Client: What surface of its target, an enoyl-CoA hydratase from Actinomycetes, does this nanobody cover?

Target: MADSAADQPHLLVTRDGPVLNVTFNRPHRLNAATAEMEEGIVGACATANTDETIRVVAFSGTTGTRPSFMAGADLDTFTELDTAEAVLEVEQHSEHTLAAIEGLRVPAVAVLDGPVIGQGALIAASCDILLAGPDVRFGFPIARTVGNCLTTRNLTRVTDLVGIPAAKSMIMRAKLFGTAELAQTGALSAVADSHAGLRELAGTVTAEIAALAPLTLSNTKRSLVRMREPGATNEDLVVQCYLSRDAREAAAAFREKRPAQWLGR

Starting binder: QVQLVETGGGLVQPGGSLRLSCTASGFPFIYIRNTWYRQAPGKQRELVAVIRGYRGRTNYTDSVRGRFTISRDNTKNMVYLQMNSLKPEDTAVYYCNVSGLLSWGQGTQVTVSS

A model of the two together, with the target as the first chain:
């Protein structure tokens, strides 16, 4: 089988101990999303959900001539979307992908560098912890570039992350937020001053997350997703955490003045 | 839990045919890129065939081109490998894979014996 740049996988999935790295691999196209990438993201989420030794998933982009997280979707598909059925199918594929990230049993970390646009911004908004380099450009310039609109579910993801005024500015002014502007919305957990520093920061943060009580993290994430529905409750998740072996380990470790050993149960 | 299940292997004579099947249990996939690999005794796992994209563009390693055909049926969530004109060097355990899954199924043994 011939191996050429055109035949390279669009997504790389690798392990580093408890960290599953999901890396967008179209650097020559600024990592613009493809159906193959979305299929791969769903597969990576399934990998993380079935292997209890994976404690965190990190999303990043391969660097080409410059860093990029994901600069939108491959726009070639929009020239053939001329029926409601075709449009809904594309939206359902995207929704399936974003829901898979939100359904991870472990935290998802987005390592943002360079463009984070359209589908890239939606993927980032579906993650739990956002880290940014110095040159992030984040937004939805769809009123300038495509002429489409976001679903209400996607608008909820965006407004939960950046707030309604910032979301309106990103869409209605087609404004790309730089790292500093994005940080002011509260969306970023940490910022690095360089691209190399961002890789170091990602290593530190993923290691911190991997050392925490997994049920607490999982059930917090699931509860936050539930909160989108009116009247949702989470007593089952609260009880699961309090009755866990990890809760007993925490009490024992505190009394013995030692680090806790988390089992995730 | 997601699990890949390969079936259809067996013992055949040189020149014979087999049709391998693969499905993923545990949740539905949207099949965009699907692959078959094989691993012969004492060798590393190698890519055999790929089907890619909504239109199903295919490619093959040179040793099987013209003899093997990868296909899929998204309505049944099935990926297939039709193997014709089998040779002893095709003897291997065959595995399917989908994008993003790091785990492997048990595979299905193909033995071509003269």
């Amino acid at each position: 089988m011939a191996d050429s740049a055109a035949d390279q996988p669009h997504l790389l999935v690798t392990r580093d101990g408890p960290v599953l790295n999901v890396t967008f691999n179209r650097p020559h196209r600024l990592n613009a999303a493809t159906a193959e990438m979305e299929e791969g993201i769903v597969g990576a989420c399934a990998t993380a959900n079935t292997d209890e030794t994976i404690r965190v998933v990190a999303f990043s982009g391969t660097t080409g001539t410059r860093p990029s997280f994901m600069a939108g979707a491959d726009l070639d598909t929009f020239t053939e979307l001329d029926t409601a059925e075709a449009v809904l199918e594309v939206e359902q594929h995207s929704e399936h992908t974003l829901a898979a990230i939100e359904g991870l049993r472990v935290p998802a970390v987005a390592v943002l560098d360079g463009p984070v646009i359209g589908q890239g911004a939606l993927i980032a908004a579906s993650c739990d912890i956002l880290l940014a380099g110095p040159d992030v450009r984040f937004g939805f310039p769809i009123a300038r570039t495509v002429g489409n609109c976001l679903t209400t579910r996607n608008l909820t993801r965006v407004t939960d992350l950046v707030g309604i005024p910032a979301a309106k500015s990103m869409i209605m002014r087609a404004k790309l937020f730089g790292t500093a502007e994005l940080a002011q919305t509260g969306a970023l957990s940490a910022v690095a001053d360089s691209h190399a520093g961002l890789r170091e920061l990602a290593g530190t943060v993923t290691a911190e997350i991997a050392a925490l009580a997994p049920l607490t993290l999982s059930n917090t994430k699931r509860s936050l997703v539930r909160m989108r529905e009116p009247g949702a409750t989470n007593e089952d998740l609260v009880v699961q955490c309090y009755l866990s072996r990890d809760a007993r380990e925490a009490a024992a470790a505190f009394r013995e003045k030692r680090p806790a050993q988390w089992l995730g149960r | 839990q997601v699990q890949l299940v390969e079936t259809g292997g067996g013992l055949v004579q040189p020149g014979g045919s087999l049709r391998l099947s693969c499905t993923a249990s545990g949740f539905p996939f949207i099949y965009i890129r699907n692959t078959w690999y094989r691993q012969a005794p004492g060798k590393q796992r190698e890519l055999v065939a790929v089907i890619r994209g909504y239109r199903g563009r295919t490619n093959y390693t040179d040793s099987v081109r013209g003899r093997f055909t990868i296909s899929r049926d998204n309505t049944k969530n099935m990926v297939y490998l039709q193997m014709n004109s089998l040779k002893p060097e095709d003897t291997a355990v065959y595995y399917c894979n989908v994008s993003g899954l790091l785990s492997w199924g048990q595979g299905t043994q193909v033995t071509v014996s003269s």

Consultant: A largely helical one, with the target's acidic E36, E39 and E80, nonpolar V13 and V42, and polar T47 and H93. Numbering runs sequentially along each chain, not by an antibody scheme. Every structure and binding effect here is a prediction, not an experimental finding.

Client: The first trial changes the binder's Y to V at position 31, R to E at 57 and G to I at 100. What happens?

Consultant: This is predicted to weaken binding greatly, and no reliable pose emerges. The binder's R57 had a salt bridge with target D7, which glutamate could repel. Its G100, in CDR3, hydrogen-bonded through the backbone to target A44 and T47, where a branched side chain may be crowded. The starting design remains the incumbent, our best so far.

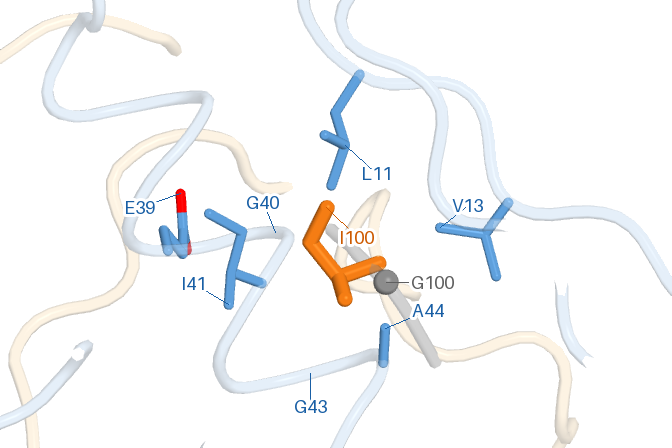
G to I at position 100, overlaid on the earlier pose, with the old residue gray, the new orange, and target residues including G40, G43 and A44 blue. The close-ups each come from a single predicted structure, whose polar contacts are dashed; only those that persist from model to model count as bonds in the text.

Client: What about I to Y at position 30, I to V at 32 and R to D at 52?

Consultant: The variant is expected to be a stronger binder and becomes the incumbent. The pose shifts: binder residue 30 moves from target H93 to H96, and residue 32 from A35, E36 and E39 to the nonpolar V42. Binder Y31 now rests against both histidines. Position 52 gives up its bonds, including a salt bridge to target E36, so better packing may compensate, though no change is isolated.

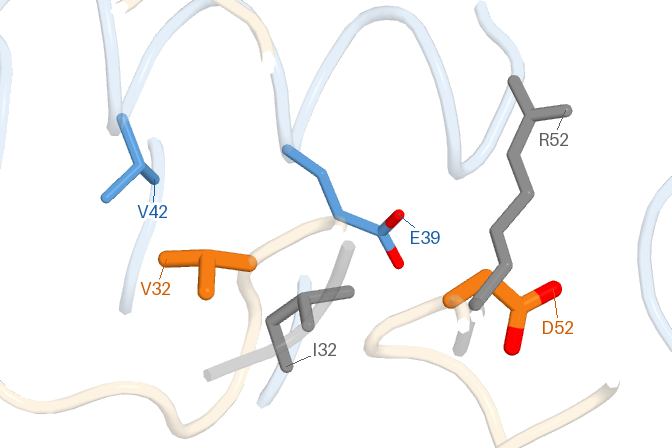
I to V at position 32 and R to D at 52 near target E39 and V42, with the old binder overlaid on the new pose.

Client: And P to D at position 28?

Consultant: That is predicted to boost binding, and it is carried forward. Neither residue keeps a contact with the target, but binder Y30 gains packing and a hydrogen bond with target E89. Replacing the rigid proline may let CDR1 settle differently.

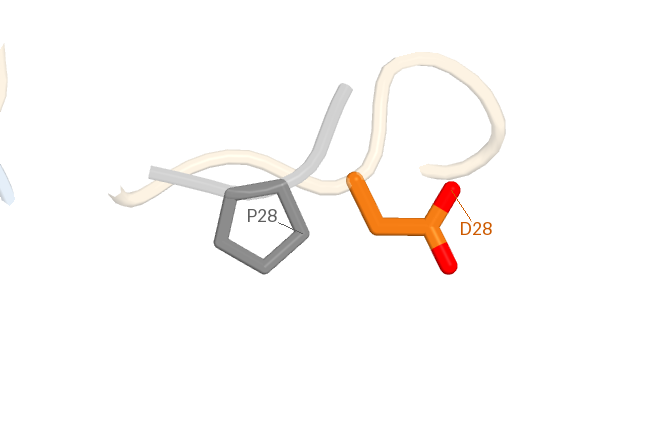
P to D at position 28, with no target residue close enough to draw.

Client: How does R to H at position 55 fare?

Consultant: It is predicted to bind more weakly, so R55 stays. Histidine in this CDR2 position reaches target T77 and F78 but loses the salt bridge to E80, and binder Y30 and Y54 lose contacts too. A long, positive side chain seems better suited to this acidic spot.

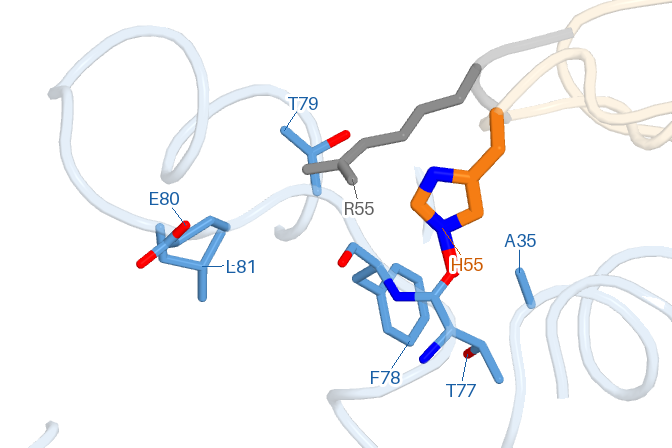
R to H at position 55, beside target T77, F78 and E80.

Client: What does V to H at position 98 do?

Consultant: It is predicted to diminish binding sharply and is dropped. Valine only grazes target G43, whereas histidine presses against it, and binder Y30, Y31 and L101 each lose a contact. The larger ring may push the binder off the helix.

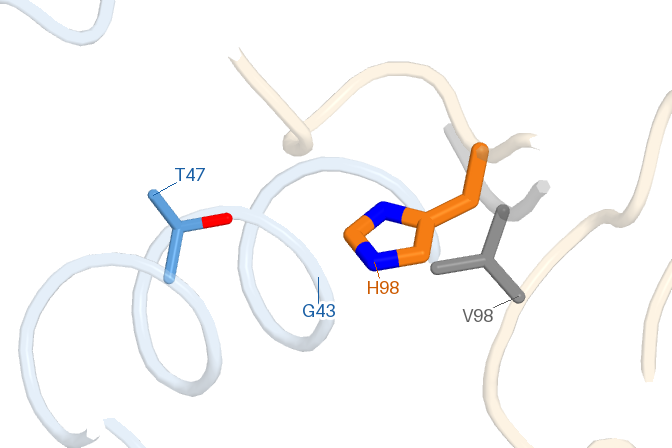
V to H at position 98, beside target G43 and T47.

Client: Take D to L at position 28, D to T at 52 and R to K at 57.

Consultant: The result is expected to be a weaker binder, so the incumbent holds. Binder positions 28 and 57 have no lasting target contact before or after, and T52 removes a like charge near target E39. That doesn't explain the decline, although binder F27 and Y30 lose packing on target A46 and E89, respectively.

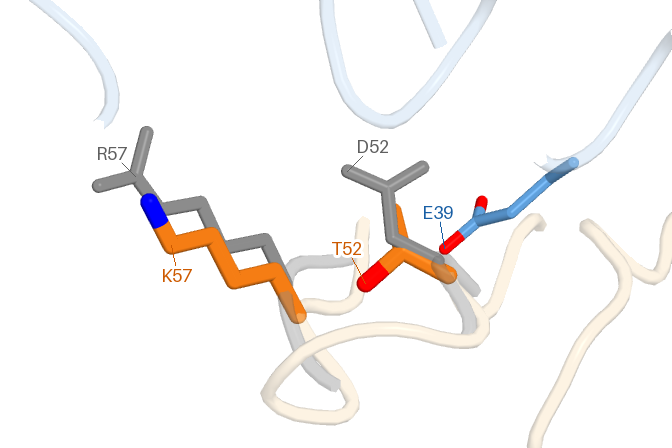
D to T at position 52 and R to K at 57, with target E39.

Client: How about Y to T at position 31, G to N at 100 and L to V at 102?

Consultant: These are predicted to weaken binding severely, leave no dependable pose and are discarded. Binder Y31 lay across target Q92, H93 and H96, and L102 against V13 and T47. Shorter side chains may fall short of both patches, but the effect of N100 cannot be separated.

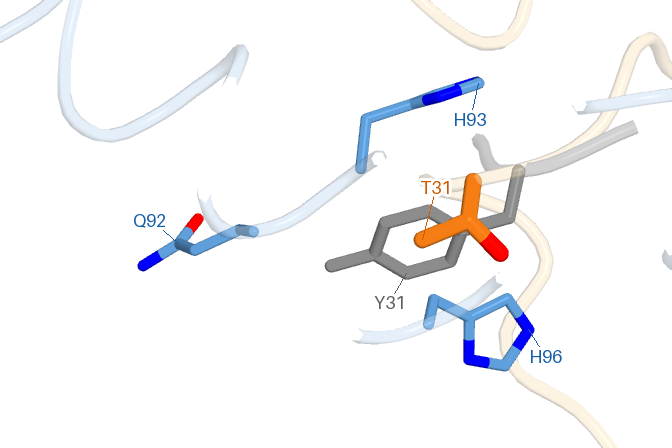
Y to T at position 31, with target Q92, H93 and H96.

Client: And Y to D at position 30, S to P at 99 and L to V at 102?

Consultant: This variant is predicted to bind far more weakly, with no trustworthy pose, and is set aside. Aspartate could repel target E89, which binder Y30 hydrogen-bonded to. Proline may distort CDR3 where S99 skims the target helix, and valine shortens the side chain facing target V13.

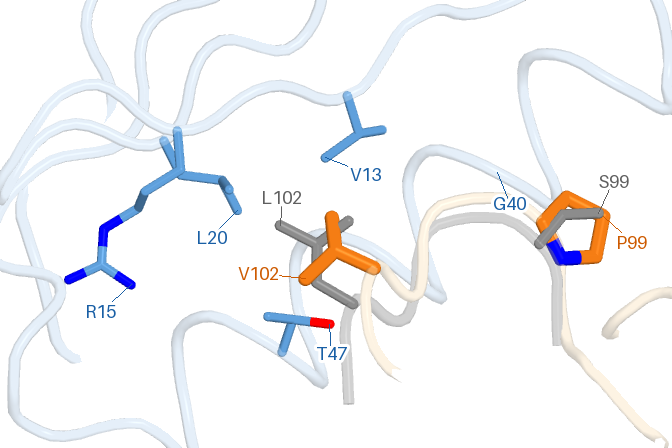
L to V at position 102 and S to P at 99, with target V13, G40 and T47.

Client: What comes of Y to R at position 30, N to T at 34 and D to S at 52?

Consultant: Together they are predicted to strengthen binding, giving a new incumbent. Binder R30 gives up tyrosine's bond to target E89 and just brushes H93, while position 34 has no stable contact either way. S52 removes a negative charge near target E39, against which binder R33 now packs. A better charge match is plausible but unproven, since T52 also removed that charge in a losing combination.

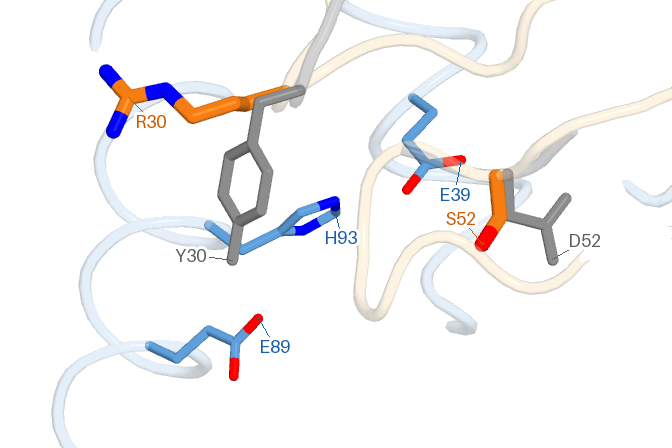
Y to R at position 30 and D to S at 52, with target E39, E89 and H93.

Client: Consider G to H at position 100, L to R at 101 and L to I at 102.

Consultant: Expect a much weaker binder, with no reliable pose, so the incumbent stands. The original CDR3 stretch lay against target V13, A46 and T47. Added bulk, a charge facing alanine or altered branching could each spoil that fit.

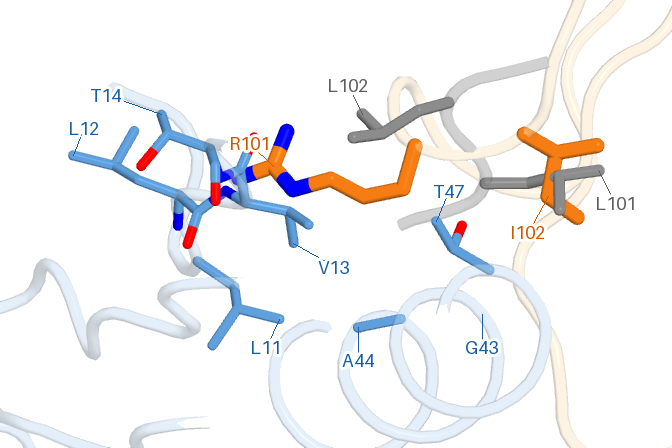
L to R at position 101 and L to I at 102, overlaid on the earlier pose near target V13, A44 and T47.

Client: What about S to K at position 99 alone?

Consultant: It is predicted to diminish binding greatly and is not kept. Serine only skirts the target helix, while lysine packs on target L11 and G40, hydrogen-bonds to L11's backbone and forms a salt bridge with E36. Those gains don't explain the outcome. Binder L101 does lose target A46, so lysine may displace the loop.

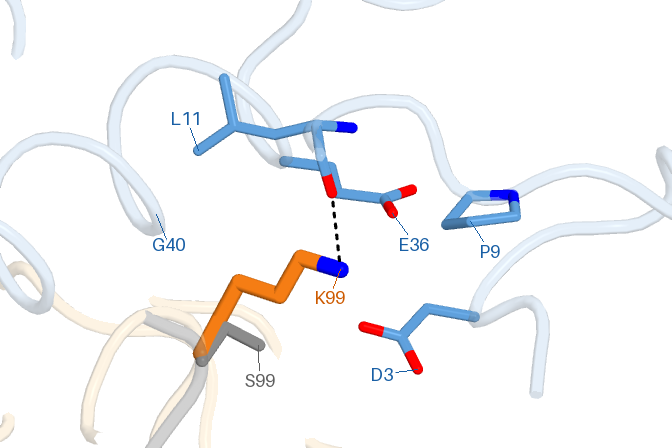
S to K at position 99, among target L11, E36 and G40.

Client: Now Y to H at position 31, V to H at 32 and Y to H at 54?

Consultant: The combination is predicted to bind much more weakly, lacks a credible pose and is dropped. Binder Y31 covered target H93 and H96, V32 met V42, and Y54 spanned A35, E89, V90 and H93. Histidine is smaller than tyrosine and more polar than valine, so it may suit these patches poorly.

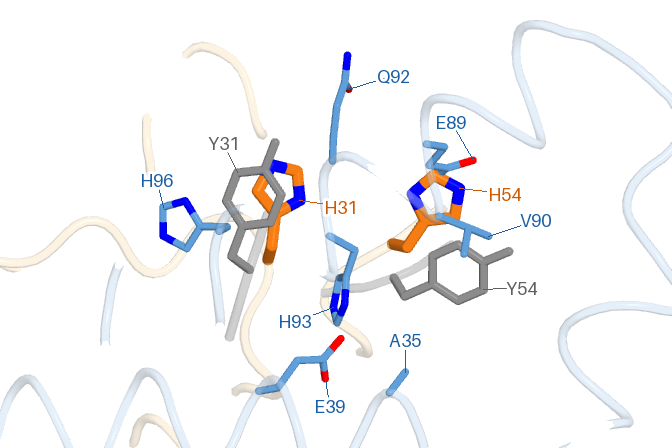
Y to H at positions 54 and 31, overlaid on the earlier pose near target A35, V90, H93 and H96.

Client: And L to F at position 102?

Consultant: Phenylalanine is predicted to weaken binding, so leucine stays. It preserves the contacts with target V13 and T47 and adds T14 and L20, which leaves the decline unexplained. Leucine's shape may simply fit better.

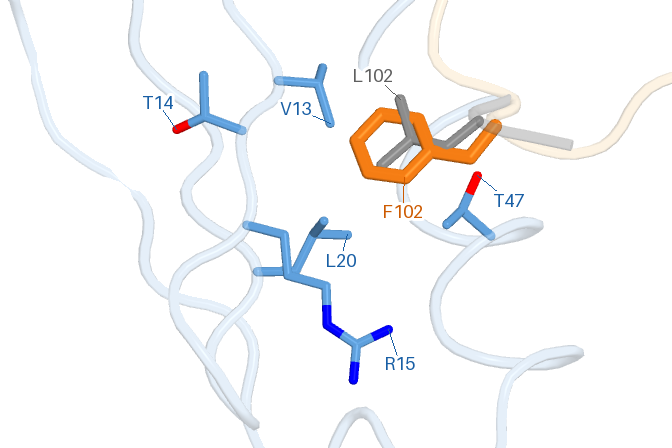
L to F at position 102, against target V13, T14, L20 and T47.

Client: What follows from Y to H at position 31, R to H at 33 and L to V at 102?

Consultant: That is expected to be a far weaker binder, and the incumbent remains. Binder H31 keeps target H96 but loses H93, and V102 keeps V13 but loses T47. Binder H33 hydrogen-bonds to target E39, yet largely lacks arginine's charge. Shorter reach may contribute to the decline.

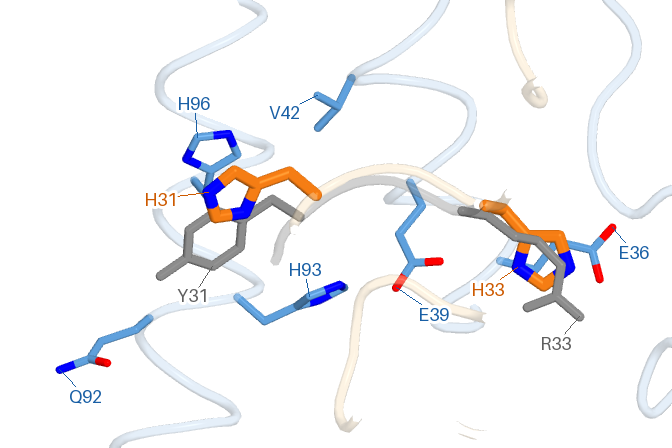
Y to H at position 31 and R to H at 33, with target E36, E39, H93 and H96.

Client: And Y to F at position 31, G to L at 100 and L to M at 101?

Consultant: They are predicted to diminish binding substantially and are not adopted. Binder F31 retains both target histidines and adds Q92, while L100 gains target L11, V13 and G40. However, M101 loses target A46, and binder L102 loses V13. The new leucine may crowd out its neighbor.

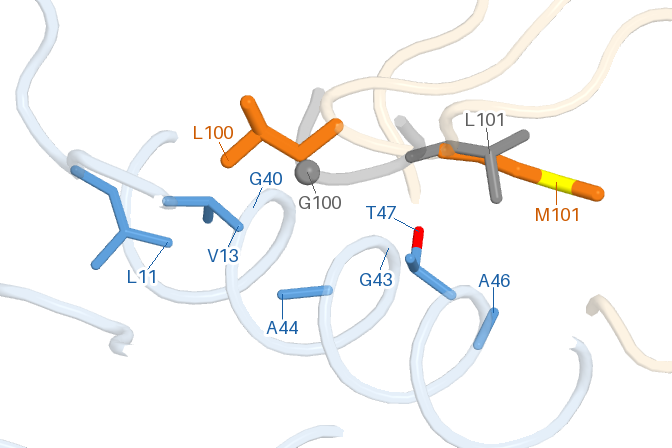
G to L at position 100 and L to M at 101, with target L11, V13, A46 and T47.

Client: Which design is best overall?

Consultant: The incumbent, carrying D28, R30, V32, T34 and S52. It is predicted to bind far more tightly than the start, with a confidently modelled interface.

Final binder: QVQLVETGGGLVQPGGSLRLSCTASGFDFRYVRTTWYRQAPGKQRELVAVISGYRGRTNYTDSVRGRFTISRDNTKNMVYLQMNSLKPEDTAVYYCNVSGLLSWGQGTQVTVSS

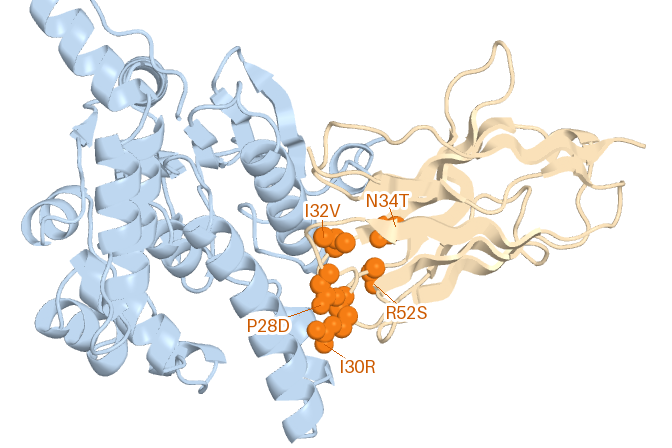
The final complex, with the target pale blue, the binder pale orange and side chains that differ from the start as orange spheres.

Client: So what does this target want from a binder?

Consultant: The predictions favor aromatic Y31 on target H93 and H96, Y54 across target A35, E89, V90 and H93, and a compact nonpolar V32 on target V42. They favor arginines facing acids: binder R33 at target E36 and E39, and R55 at E80 and E89. In CDR3 they favor compact V98, S99 and G100, then leucines at 101 and 102 against target A46, V13 and T47, with backbone hydrogen bonds to T47.

They argue against extra bulk at binder positions 98, 99 and 102, and against histidine at 55. Replacing Y31 or G100, or leaving an acid at 52, also looks unfavorable, though that evidence comes only from combined changes. Added contacts alone are a poor guide to predicted binding on this surface.